The target, an HNH nuclease domain-containing protein from Alphaproteobacteria (possibly a single domain of it): MGDTEAERAQKVRIGQDRFRVAVMDYWNRTCPFTGVVEPQLLRASHIIPWADCESDQERLNVHNGLLLSSLWDAAFDSGLVTFDDLGNAIASPSLGKSARLALALEKAPPLQLVDEQRSRLAWHRSEIWVAD

The starting design, a 90-residue minibinder: GSLSPYERMMALIEEKMEEYEEEGNEEHYEAYKEVYELMEENEEESIRVAEELVEAGPNADYQAVYDYMEENGADLARYALLQVLADALN

The site is largely helical. One stretch of the target presents the small hydrophobic residues V21 and A22 among the charged R18, D25 and R29. A neighboring patch runs from D56 and Q57 through L60 to a loop bearing N61, V62 and H63. All structures and outcomes here come from prediction, and none from experiment. Each design is made from the running best and compared with it.

## Design 1: Q83T

Q83, in the binder's fifth helix, packs against the target's N61 and V62 and hydrogen bonds to N61 and the V62 backbone. Q83T makes little difference to the prediction and is not kept. Threonine loses the bond to N61 but preserves the rest, while the binder's Y79 picks up target contacts, which may compensate.

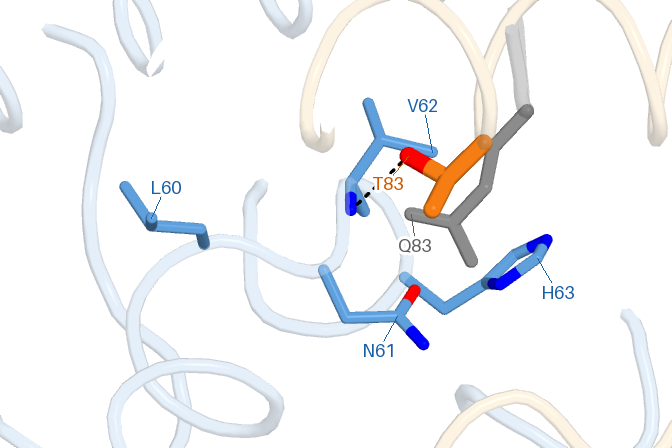
Q83T beside the target's L60 to H63, with the old side chain gray, the new one orange and target residues blue. Dashes in these pictures mark polar contacts in a single prediction; the text counts only contacts that most of the models share.

## Design 2: E27N, L76S and Q83F

The binder's E27 sits near the target's like-charged D17, its loop residue L76 rests on the target's D56 and L60, and Q83 holds the target loop. Substituting all three underperforms badly in silico, leaving no reliable binding pose. Losing leucine's hydrophobic surface or glutamine's hydrogen bonds could be responsible, but the effects cannot be separated.

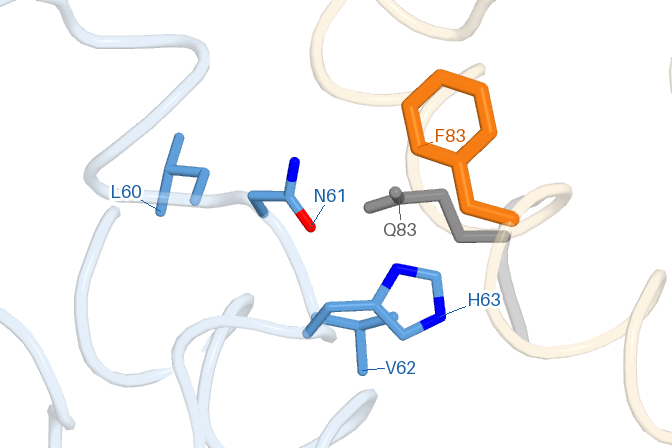
Q83F near the target's L60 to H63, with the variant overlaid on the earlier pose.

## Design 3: Y66H

Y66, in the binder's fourth helix, lies against the target's Q57. With histidine there, the prediction is about level, so tyrosine stays. The new ring still packs on Q57 and adds a hydrogen bond, perhaps worth little where water can supply the same thing.

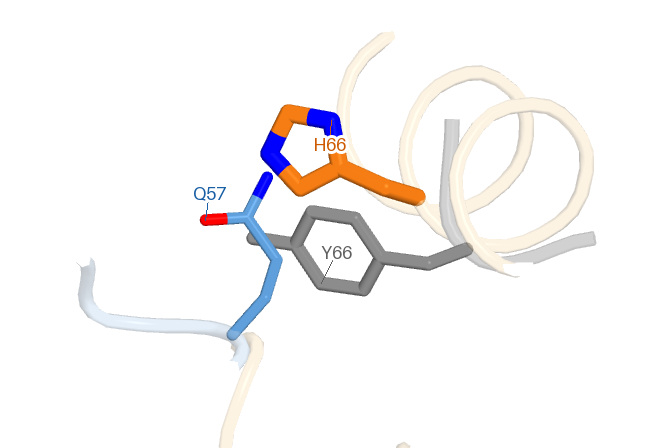
Y66H next to the target's Q57.

## Design 4: E23Y

E23, on the binder's first helix, forms a salt bridge with the target's R29. E23Y comes out far behind in the prediction, with no dependable placement on the target. Tyrosine is bulky and neutral, so the likely cost is the lost charge pair.

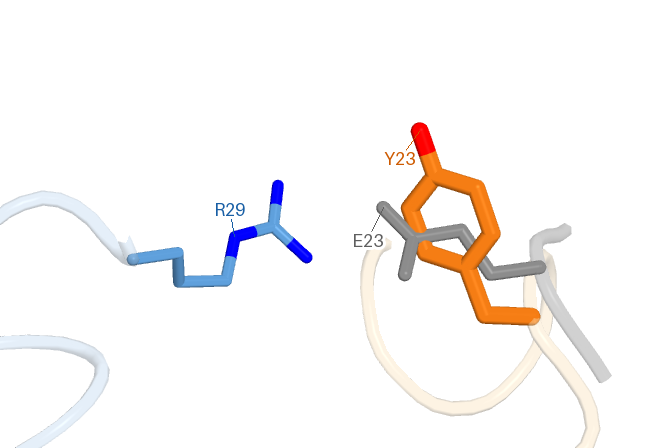
E23Y and the target's R29, with the variant overlaid on the earlier pose.

## Design 5: E34N, L76F and L81F

The binder's E34 pairs with the target's R18, while its L76 touches the target's D56 and L60 and its L81 covers V21 and A22. The modelled interface deteriorates sharply, and the pose becomes uncertain. A salt bridge is removed and two large rings are introduced, any of which might be the cause.

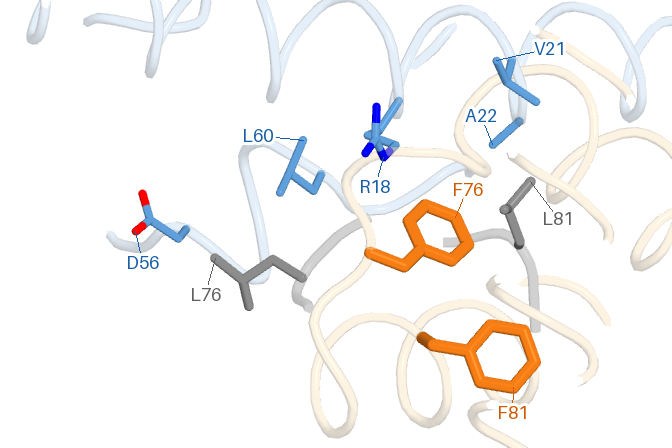
L76F and L81F among the target's R18, V21, A22, D56 and L60, overlaid on the earlier pose.

## Design 6: Q63M

Q63, in the binder's fourth helix, only grazes the target's Q57. Methionine leaves predicted binding essentially unchanged and is not adopted. It packs more fully against Q57, but covering a polar side chain probably offers little hydrophobic reward.

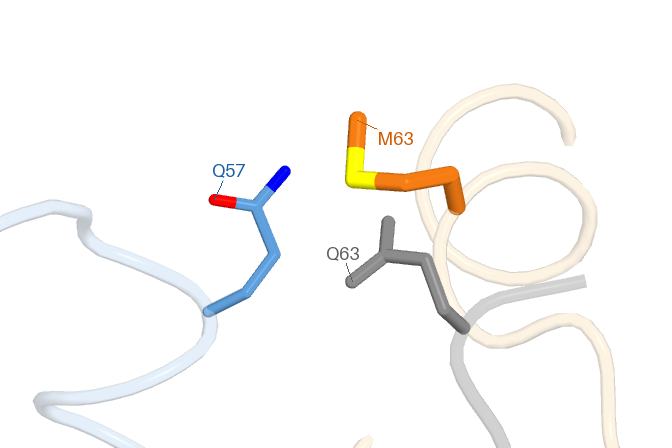
Q63M beside the target's Q57.

## Design 7: K16L

K16, on the binder's first helix, makes only glancing contact with the target's D25. K16L is predicted to diminish binding greatly, and no convincing complex emerges. So faint a contact does not explain this, though lysine's positive charge may matter near the aspartate.

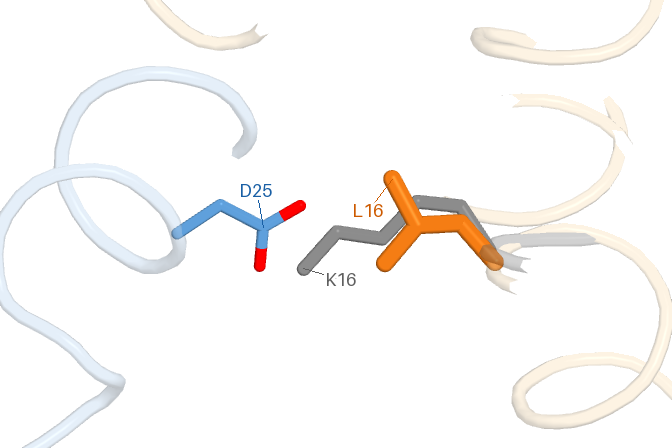
K16L near the target's D25, with the variant overlaid on the earlier pose.

## Design 8: Q63D

The binder's Q63, which brushes the target's Q57, now becomes aspartate. The result is roughly a tie in silico, and glutamine remains. Aspartate also hardly reaches Q57. With amide, hydrophobic and acidic side chains faring alike, this position seems tolerant.

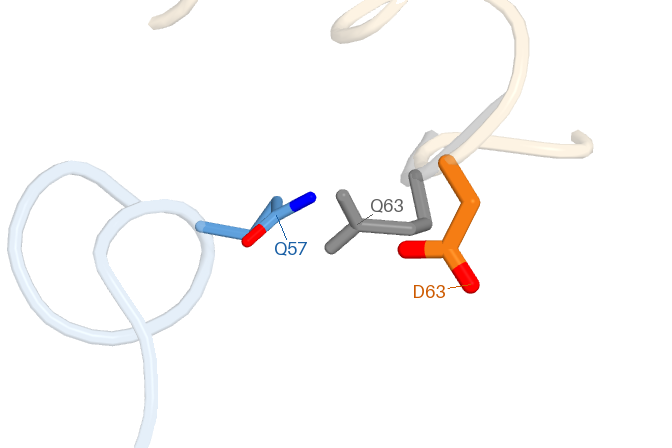
Q63D and the target's Q57, with the old binder overlaid on the new pose.

## Design 9: Y32K, L81F and Q83R

Y32, in the binder's second helix, hydrogen bonds to the target's D25; the binder's L81 sits on V21 and A22, and its Q83 on N61 and V62. This trio falls far behind in the prediction and yields no trustworthy pose. L81F also appeared in design 5, hinting at crowding, but it is never tested alone.

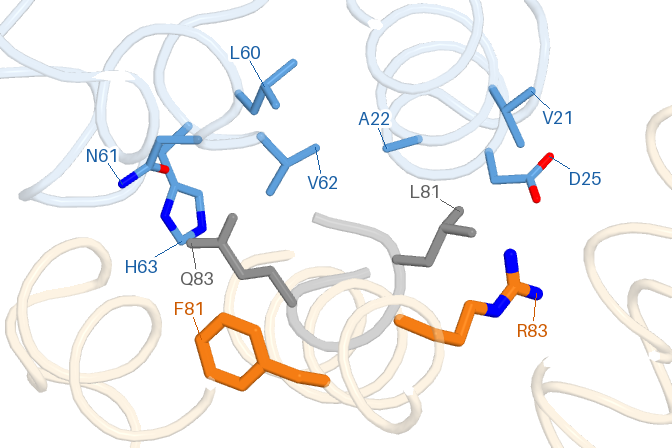
Q83R and L81F near the target's V21, A22, D25 and L60 to H63, overlaid on the earlier pose.

## Design 10: Y79F

Y79, in the binder's fifth helix, has no consistent contact with the target. Y79F comes out ahead in the prediction and becomes the running best. The ring now packs against the target's Q57, plausibly because it settles more easily without a hydroxyl that needs water or a partner.

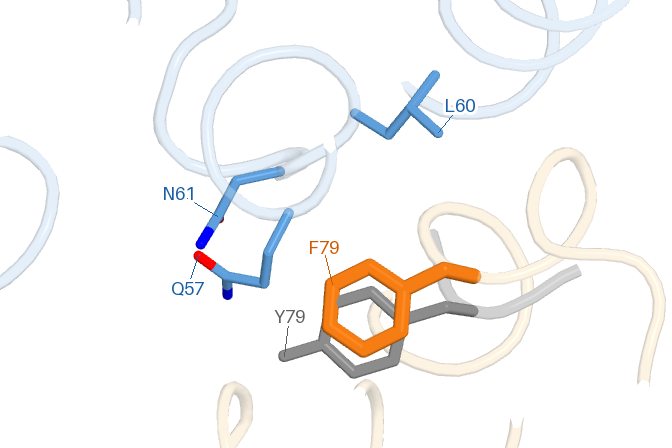
Y79F beside the target's Q57, L60 and N61.

## Design 11: V84R

In the running best, the binder's V84 rests on the target's A22. Arginine underperforms in silico, so valine is retained. The new side chain forms a salt bridge with the target's D25 and packs on Y26, but leaves A22, and the binder's A77 loses the target's R18. A compact hydrophobic fit appears more valuable here than another charge pair.

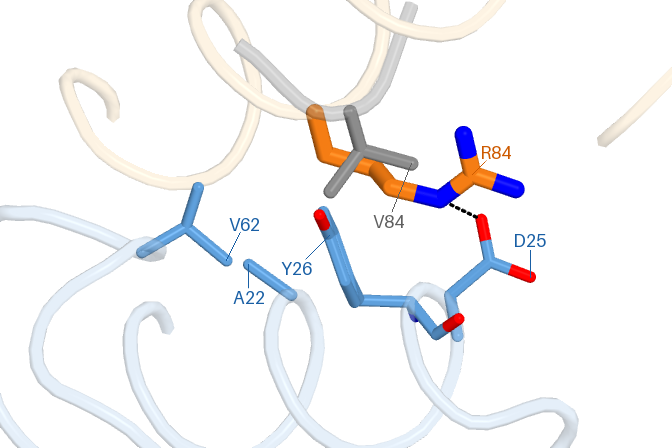
V84R among the target's A22, D25, Y26 and V62.

## Design 12: L76V, R78H and N90Q

The binder's L76 now only skims the target's L60, its loop neighbor R78 lies near the target's like-charged R18, and its terminal N90 has no lasting contact. With these substitutions the modelled interface improves, and all three carry forward. H78 hydrogen bonds to and packs on R18, and the binder's A80 gains contact with the target's V62. V76 and Q90 add no contacts. Relief of charge repulsion is a reasonable explanation, though R78H is not isolated.

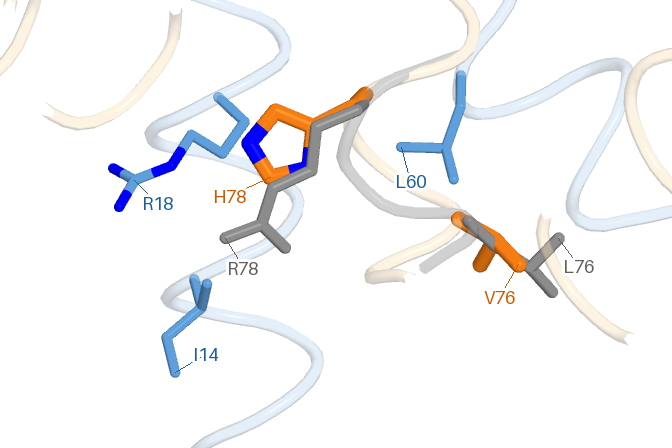
L76V and R78H near the target's I14, R18 and L60.

## Design 13: V76P

The binder's V76 is only just within reach of the target's L60. V76P is predicted to boost binding and joins the running best. Proline packs against L60, as does the binder's F79 now. Its ring restricts the backbone, which may hold the loop in a suitable shape.

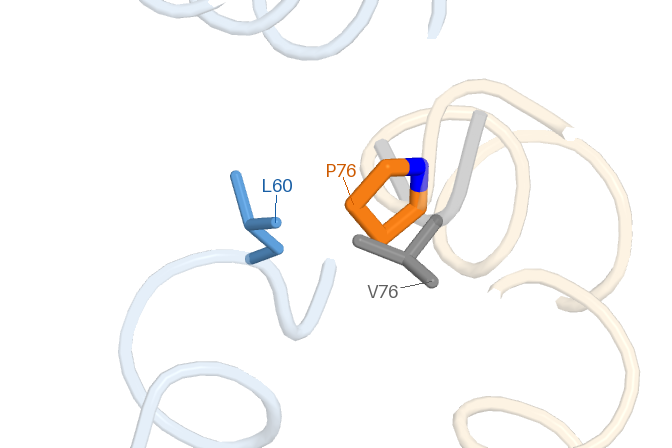
V76P next to the target's L60.

## Design 14: A80Q

A80, in the binder's fifth helix, tucks against the target's V62. Glutamine underperforms by a wide margin in silico and is dropped. It reaches the target's F19, L60 and G15 backbone, but the binder's H28 loses a hydrogen bond to D25 and its A77 loses G15 and L60. The longer side chain probably pushes the binder out of position.

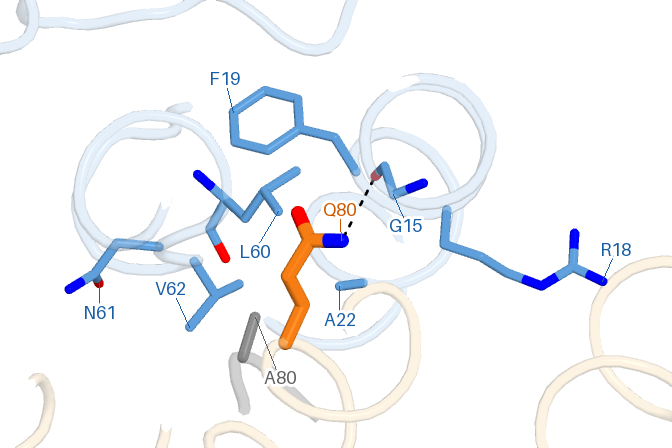
A80Q among the target's G15, R18, F19, A22, L60, N61 and V62.

## Design 15: A74L

A74 lies in a binder loop with no regular target contact. A74L outperforms the running best in silico and replaces it. Leucine makes no steady contact either, so the effect seems indirect. The binder's Q63 gains a hydrogen bond to the target's Q57, its Y66 reaches L60, and its A77 trades G15, R18 and L60 for I14, suggesting a small shift in seating.

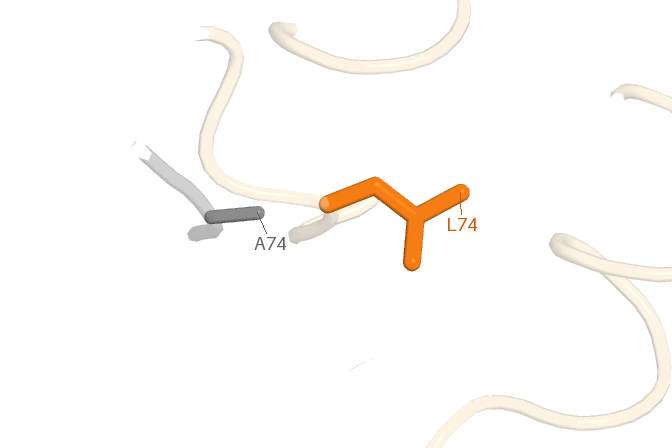
A74L, with no target residue close enough to draw.

## Design 16: N42H

N42 occupies another binder loop that stays clear of the target. The prediction hardly moves with N42H, and asparagine is kept. Histidine likewise finds no steady partner, which fits the neutral result.

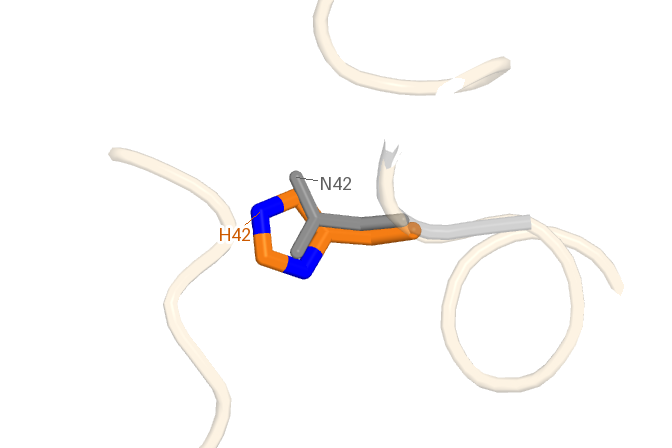
N42H, with no target residue close enough to draw.

## What this target wants

Design 15 is the best overall, carrying A74L, L76P, R78H, Y79F and N90Q. It comes out far ahead of the start in the prediction, with a confidently modelled interface.

Its sequence: GSLSPYERMMALIEEKMEEYEEEGNEEHYEAYKEVYELMEENEEESIRVAEELVEAGPNADYQAVYDYMEENGLDPAHFALLQVLADALQ

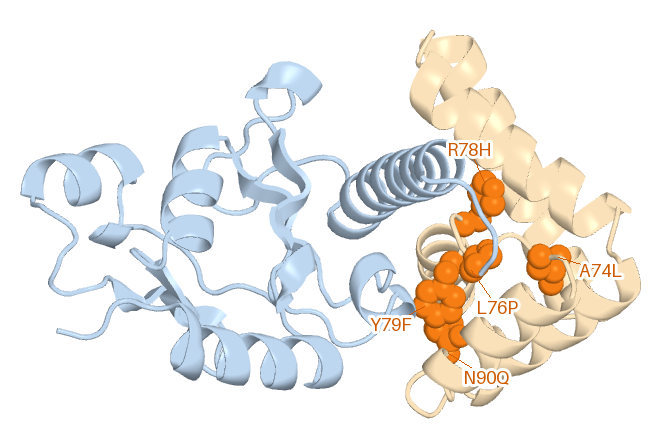
The final complex, with the target pale blue, the binder pale orange and the substituted side chains as orange spheres.

The predictions favor a snug hydrophobic center, with the binder's A80, L81 and V84 covering the target's F19, V21, A22, Y26 and V62. Longer polar side chains at 80 or 84 fare worse despite making new bonds, and an aromatic at 81 is suspect.

Around that center, the modelled binder offers acids to the target's arginines, E19 and E23 to R29 and E34 to R18, and hydrogen bonds from Y20, H28 and Y32 to the target's D25. Its Q83 holds the target's N61 and V62, though threonine serves about as well. Single substitutions argue for keeping the acid at binder position 23 and the lysine at 16.

The predicted gains cluster in and just after the binder loop leading into the fifth helix. They favor leucine at 74, proline at 76, phenylalanine at 79 and, less certainly, histidine at 78, which avoids setting a positive charge against the target's R18. Extra contacts with the target's Q57 from positions 63 or 66 bring no predicted benefit on their own.